Biochemist: The target is a DUF4232 domain-containing protein from an uncultured Jatrophihabitans species, and the binder is a nanobody, numbered sequentially along its chain.

Target: MSSAAPRSTCTNVTVRVIRGSAAQGIEFAALQFSNAGKKACELYGYPMATLRLQGKQIGTPAQPATTATSAMKLAPGGTAESRLVDYVSCQAPLSDSVRVVVPGSTIHTVRPAQLRACVLRVGKLGQPE

Starting design: DVQLVESGGGLVQPGGSLRLSCAASGDIFSIYVMGWYRQAPGKQRELVATILEDGLSIYADSVKGRFTISRDNAKNTVYLQMNSLRPEDTAVYYCNANKFRSSGRILDYWGQGTLVTVSS

The two are predicted to dock like this:
Amino acid sequence: MSSAAPRSTCTNVTVRVIRGSAAQGIEFAALQFSNAGKKACELYGYPMATLRLQGKQIGTPAQPATTATSAMKLAPGGTAESRLVDYVSCQAPLSDSVRVVVPGSTIHTVRPAQLRACVLRVGKLGQPE
Amino acid sequence: DVQLVESGGGLVQPGGSLRLSCAASGDIFSIYVMGWYRQAPGKQRELVATILEDGLSIYADSVKGRFTISRDNAKNTVYLQMNSLRPEDTAVYYCNANKFRSSGRILDYWGQGTLVTVSS
Repeated sequence: MSSAAPRSTCTNVTVRVIRGSAAQGIEFAALQFSNAGKKACELYGYPMATLRLQGKQIGTPAQPATTATSAMKLAPGGTAESRLVDYVSCQAPLSDSVRVVVPGSTIHTVRPAQLRACVLRVGKLGQPE
Repeated sequence: DVQLVESGGGLVQPGGSLRLSCAASGDIFSIYVMGWYRQAPGKQRELVATILEDGLSIYADSVKGRFTISRDNAKNTVYLQMNSLRPEDTAVYYCNANKFRSSGRILDYWGQGTLVTVSS
């Protein structure tokens, strides 16, 4: 009946998506995960990110950009960030939102985001810059 | 902050080959995308190739099949192998790196460029 338990210990996480523009043919967004709980916790793994348009998935979920271990401890109020990169190499429709799953967790949310699902990659967790 | 140093440009005959290198140094954390652009006299700077940390690469149509971009993450160095060179490949080639800031701001870093001349 049960699946493998997520490794992440954070249970109260807020997600923000900050859209950036980039060099010709490449777009970026920051996926930020903040510990909204009262105790330190750890995020482990890569987030899942899937673009949506009018309530439907477009394209495939973002693939991890590396095979490196991705993990980060968060104090209360602490924030981890993963970079979402889209190579705009096709004429895919522009999304209106992104579904983000917190690394190593079942916690998810949908946030506004305008990206194309051409070649979508997600980076390992790190400090916000 | 971030310094990019290109090397490998020069004069070559049509059909020849050159290998460009770009080494990144300084505050290199969060450099996610590196690439090559070129600018011929009287023309706008154009994309040649880009590469992600995992090796995923995008090429301009005009160079596909002739140019290969590769990346050595241990050295923070990107290479452009240019084969079957043509006079229209003559340009100053610039290395580029992108650093993403949490505000959504993208910082672009550029080298000084290396001249490639393909004489006919």

How does it sit?

Structural biologist: The binder's CDR3 lies across target strands, with Asn98, Phe100 and Ile106 around the target's Phe28, while its Ser102 hydrogen-bonds to target Glu81 and Glu129. In CDR2, Leu52, Leu56 and Ile58 cover target Tyr87, and Asp54 forms a salt bridge with target Arg121. All structures and outcomes here are computed predictions, not measurements.

Biochemist: Imagine a variant with Y32L, F100L and S102A. How would its affinity compare?

Structural biologist: Lower, by prediction, and its pose is uncertain. Tyr32 in CDR1 only grazes the target, but Phe100 rests on target Phe28, Ala29, Ala30 and Arg83. Leucine offers less flat surface, and alanine lacks Ser102's hydrogen-bonding hydroxyl. Either loss could matter.

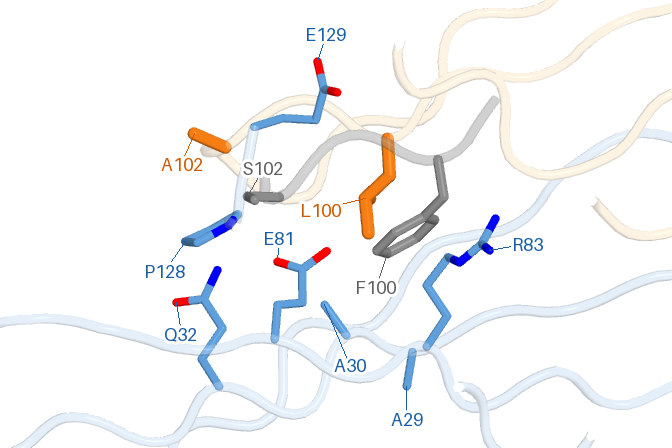
F100L and S102A near target Ala30, Glu81, Arg83 and Glu129, with old side chains gray, new ones orange and target residues blue. Dashes in these pictures mark polar contacts in a single prediction; only those that persist from model to model count as bonds in the text.

Biochemist: How would you classify E53H, L56M, F100V and R101N together?

Structural biologist: As affinity-reducing in the model, with no reliable placement. In the starting design, Glu53 touches target Thr66, Leu56 lies against target Tyr87, Val119 and Arg121, and Arg101 contributes little contact. Shrinking Phe100 may cost packing, but the substitutions can't be separated.

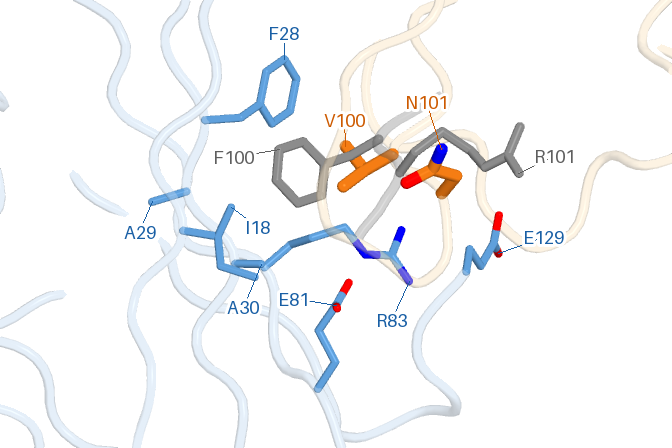
F100V and R101N laid onto the earlier pose, near target Phe28, Arg83 and Glu129.

Biochemist: Could S30T, I51V, D54F and S103L give a tighter hold?

Structural biologist: No, a looser one is predicted, without a trustworthy pose. Ile51 and Ser103 are marginal, whereas Ser30 hydrogen-bonds to target Glu129. Phenylalanine cannot reproduce Asp54's salt bridge to target Arg121, which may contribute.

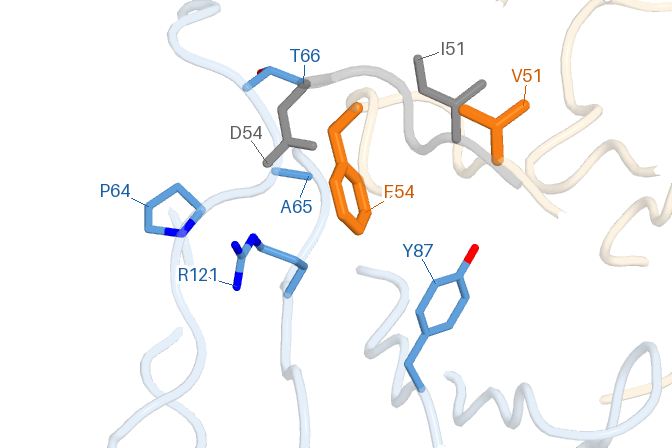
D54F and I51V near target Ala65, Thr66, Tyr87 and Arg121.

Biochemist: Do I51E, L52F, F100L and I106V favor binding or disfavor it?

Structural biologist: They are predicted to disfavor it, and the docking is again uncertain. Leu52, which sits against target Tyr87 and Arg121, grows bulkier, while two side chains on target Phe28 shrink. A charge at the normally inward-facing position 51 might also unsettle CDR2.

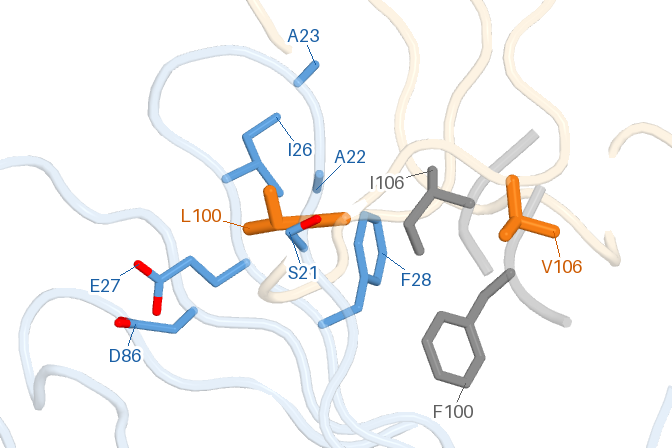
F100L and I106V laid onto the earlier pose, near target Ser21, Ala22 and Phe28.

Biochemist: Would a variant with G55F, N98I and K99R bind more weakly or more strongly?

Structural biologist: More strongly, the model suggests, so it becomes the current lead. Gly55 makes no lasting contact, but Phe55 lays its ring against the target loop at Thr66 and Thr67. Position 98 moves from target Phe28 to Gln24, which the binder's Asp108 and Trp110 now also engage. Arg99 finds no stable partner, and Asp54 loses its salt bridge. The new packing plausibly outweighs that loss.

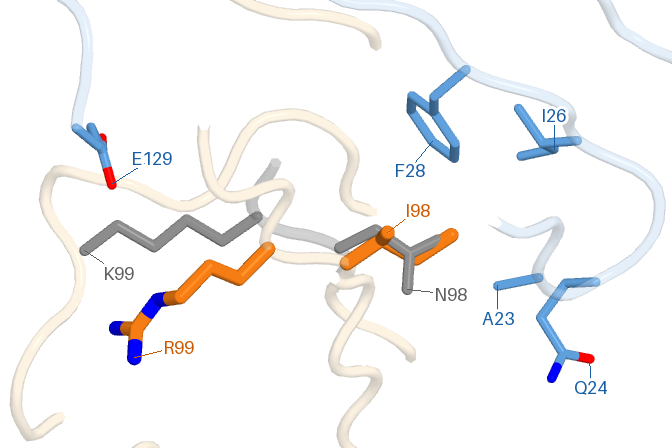
N98I and K99R near target Gln24, Phe28 and Glu129.

Biochemist: Do F29Y, D54N, I98F and I106Y reduce binding?

Structural biologist: Yes, sharply in the prediction, leaving no dependable pose. Phe29 and Asp54 only brush the target in the current lead. Ile98 touches target Gln24, and Ile106 touches target Ser21, Ala23 and Phe28, so aromatic rings at both positions might crowd that strand.

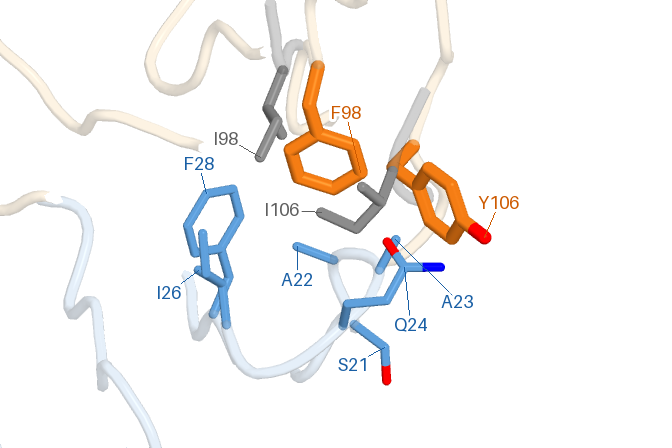
I106Y and I98F near target Ser21, Ala23, Gln24 and Phe28.

Biochemist: Suppose the current lead gains V33F, E53D, D54E and I106V. How does affinity compare?

Structural biologist: Predicted affinity is higher, and all four carry forward. Phe33 in CDR1 extends valine's contact with target Ile26 to Phe28 and Val85, a good hydrophobic match. The shorter Asp53 leaves target Thr66 for Ala65 and a salt bridge with Arg121. The longer Glu54 hydrogen-bonds to target Thr67 and pairs backbones with Ala65. Val106 keeps target Ser21 and Phe28 but gives up Ala23. The credit belongs to the set.

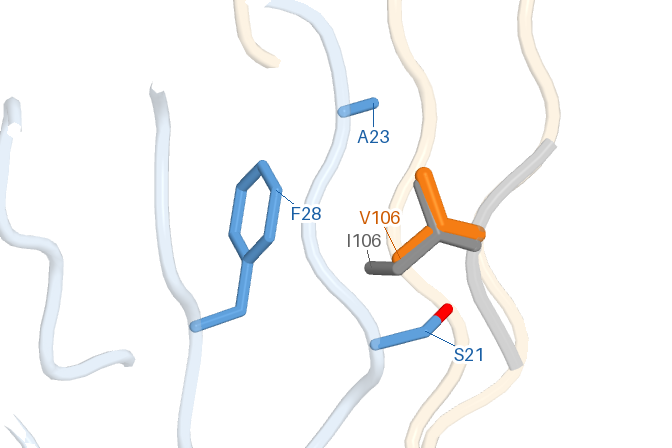
I106V near target Ser21, Ala23 and Phe28.

Biochemist: Are S30R, F33V, F55H and F100W affinity-enhancing, affinity-reducing or neutral?

Structural biologist: Affinity-reducing, as computed, even though Arg30 gains a salt bridge with target Glu129. Val33 retreats to target Ile26 alone, His55 scarcely reaches the loop that Phe55 covers, and Trp100 loses phenylalanine's contacts with target Arg83. The new charge pair apparently can't make up for those losses.

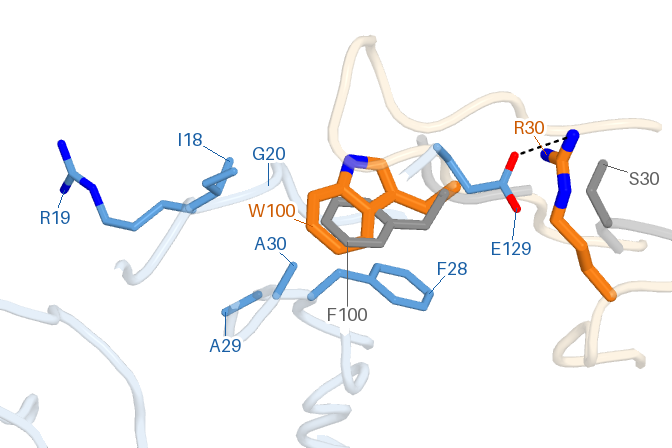
F100W and S30R near target Gly20, Phe28, Ala30 and Glu129.

Biochemist: Could F33V, D53L and V106W tighten the hold?

Structural biologist: No, the modelled hold is much looser. Val33 again lets go of target Phe28 and Val85. Leu53 still touches target Ala65 but has no charge for Arg121, and the neighboring Glu54 loses hydrogen bonds to the target backbone. Trp106 bonds to target Ser21's backbone and spreads over Ala22 and Ala23, but leaves Phe28.

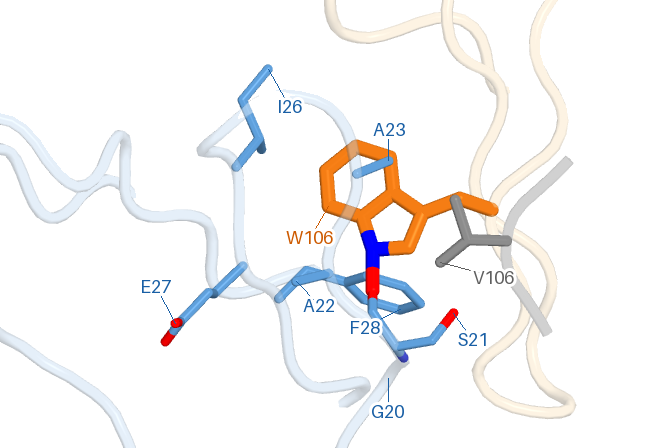
V106W near target Ser21, Ala22, Ala23 and Phe28.

Biochemist: Do D53M, I58P and S102T favor binding?

Structural biologist: They strongly disfavor it in the prediction. Met53 reaches target Gly123 but gives up the Arg121 salt bridge. Pro58 still touches target Tyr87, though proline may strain the binder's strand. Thr102 keeps the hydrogen bond to target Glu81 and picks up Ile18, yet loses serine's bonds to the Glu129 backbone, perhaps because of its extra methyl.

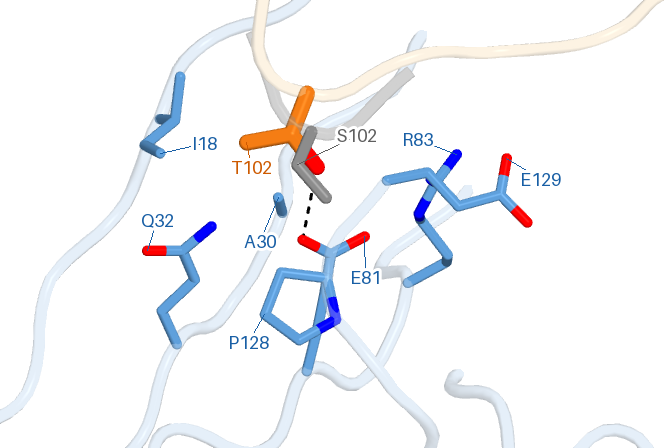
S102T near target Ile18, Glu81, Pro128 and Glu129.

Biochemist: Would F100V alone bind more weakly than the current lead, or more strongly?

Structural biologist: More weakly, by prediction. Valine keeps target Phe28 and Arg83, including the backbone hydrogen bond, but cannot reach Gly20, Ala29 and Ala30. That suggests the broad ring is useful for covering these small target residues.

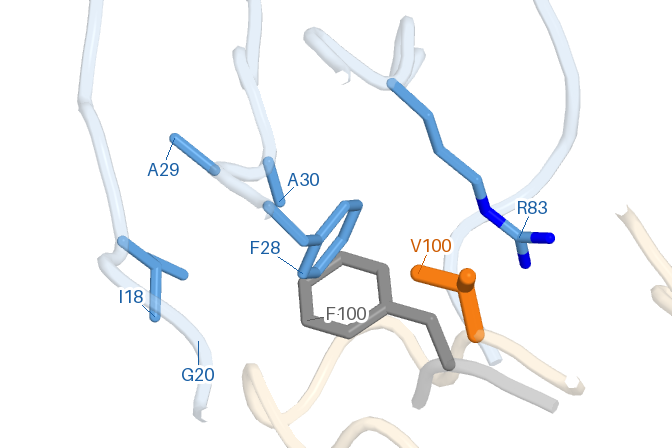
F100V near target Gly20, Phe28, Ala29, Ala30 and Arg83.

Biochemist: Is binding reduced by N96Y, S102L and D108T?

Structural biologist: Yes, the computed drop is large. Leu102 has no hydroxyl and trades target Glu81, Pro128 and Glu129 for Phe28. Thr108 loses aspartate's hydrogen bond to target Gln24, and the binder's Trp110 also comes away from it. Asn96 only skims Gln24, and tyrosine makes no steady contact. Polar anchors on both sides of CDR3 seem to go together.

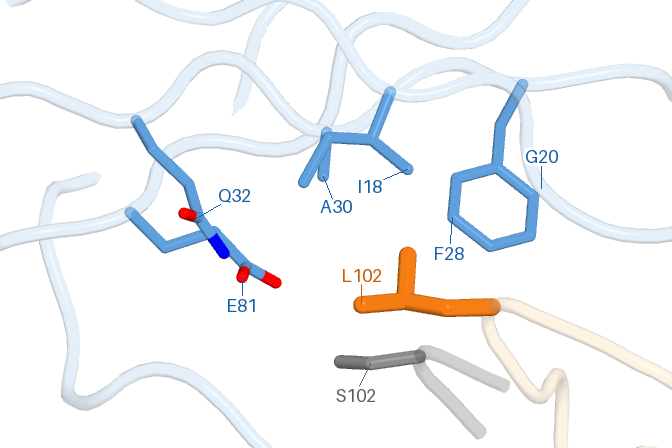
S102L, with the old binder laid onto the new pose, near target Phe28, Gln32 and Glu81.

Biochemist: Imagine only F55G, restoring the original glycine. What happens to affinity?

Structural biologist: It is predicted to be far lower. Packing on target Ala65, Thr66 and Thr67 disappears. The binder's Asp53 also loses its salt bridge, and its Leu52 leaves target Tyr87. This single substitution shows Phe55 matters in the current lead, probably by bracing CDR2 as a whole.

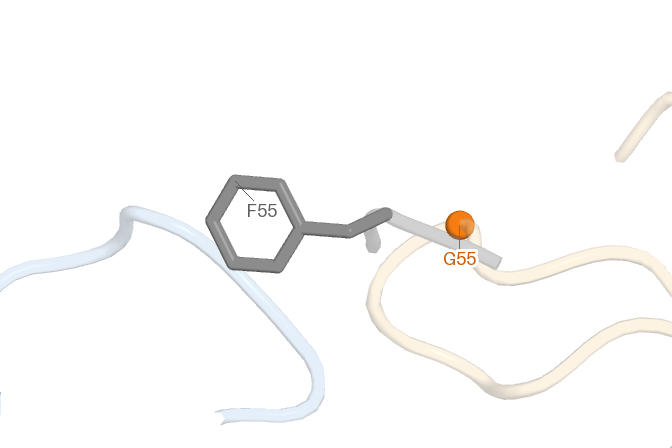
F55G, with the old binder laid onto the new pose and no target residue near enough to draw.

Biochemist: How would you classify E54S, I58M and F100I?

Structural biologist: Strongly affinity-reducing in the model, with no convincing pose. Serine is probably too short for Glu54's bonds to target Thr67, methionine is floppier than Ile58 against target Tyr87, and isoleucine lacks Phe100's ring. I can't say which dominates.

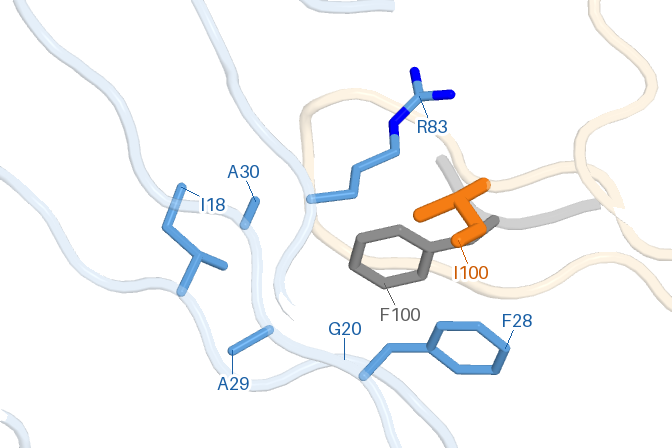
F100I near target Gly20, Phe28, Ala30 and Arg83.

Biochemist: Could S30G, F55N, F100P and D108L give a firmer hold?

Structural biologist: No, a far looser one is expected. Asn55 abandons the target's Ala65 to Thr67 loop, and Glu54's grip there slips too. Pro100, like valine, keeps target Phe28 and Arg83 but misses Gly20, Ala29 and Ala30. Leu108 touches target Gln24 without the hydrogen bond. Position 30 is peripheral either way.

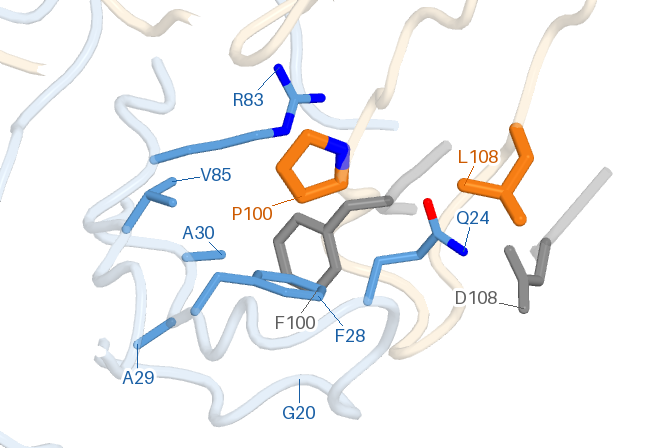
F100P and D108L near target Gln24, Phe28 and Arg83.

Biochemist: Does I31R, in CDR1, favor binding or disfavor it?

Structural biologist: It strongly favors it in the prediction, and this becomes the current lead. Ile31 has no consistent contact, whereas Arg31 hydrogen-bonds through its backbone to target Arg83. The binder's Phe100 shifts from target Arg83 toward Ser21, its Thr50 gains Tyr87, and its Leu56 regains Arg121. The interface seems to resettle, but the contacts don't explain why an arginine side chain helps so much.

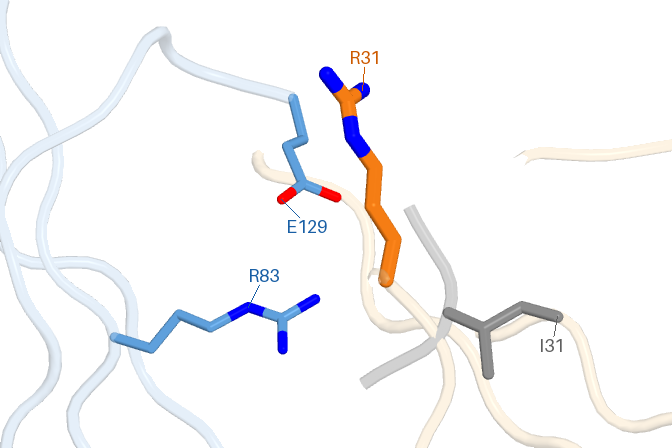
I31R near target Arg83 and Glu129.

Biochemist: Would R101G bind more weakly or more strongly?

Structural biologist: More weakly, according to the model. Arg101 in CDR3 hydrogen-bonds to the backbone of target Glu129, which glycine hardly touches. The new contacts of the binder's Thr50 and Phe100 also go, so added flexibility may undo part of that arrangement.

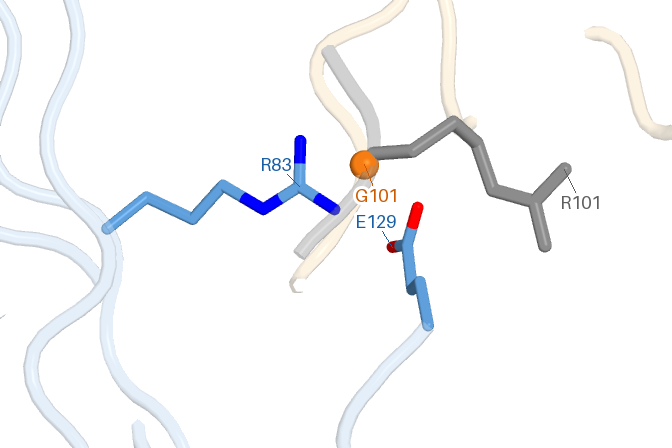
R101G near target Arg83 and Glu129.

Biochemist: Which design comes out best overall?

Structural biologist: The one carrying I31R, V33F, E53D, D54E, G55F, N98I, K99R and I106V. It has a confidently modelled interface and is predicted to bind far better than the starting design.

Final design: DVQLVESGGGLVQPGGSLRLSCAASGDIFSRYFMGWYRQAPGKQRELVATILDEFLSIYADSVKGRFTISRDNAKNTVYLQMNSLRPEDTAVYYCNAIRFRSSGRVLDYWGQGTLVTVSS

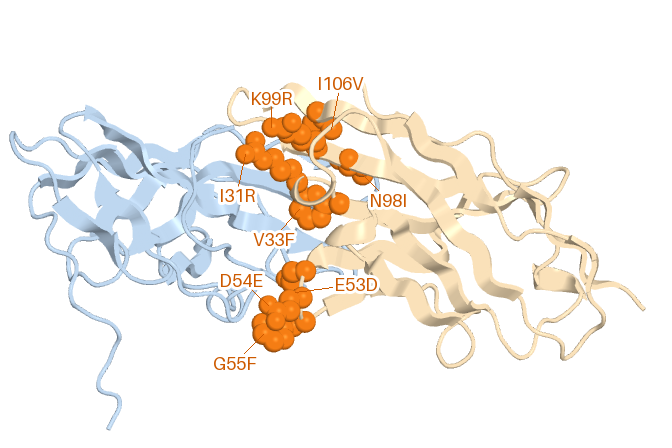
The final complex, with the target pale blue, the binder pale orange and side chains that differ from the start as orange spheres.

Biochemist: So what does this target want from a binder?

Structural biologist: The predictions favor aromatic rings at binder position 55, against the target's Ala65 to Thr67 loop, and at position 100, against target Phe28 and the Ser21 strand. They also favor arginine at 31 and 101. Single substitutions support those four choices.

The rest is inferred from combinations and contacts. The binder's Phe33 covers target Ile26 and Val85, while Leu52, Leu56 and Ile58 supply aliphatic packing around target Tyr87 and Val119. Acidic side chains suit 53 and 54, facing target Arg121 and Thr67. A small hydroxyl at 102 links target Glu81 and Glu129, with Arg99 also pairing with Glu129, and Ile98, Asp108 and Trp110 gather around target Gln24.

The predictions argue against shrinking the rings at 33, 55 or 100, removing the charge at 53, replacing Ser102 or Asp108, and putting bulky aromatics at 106.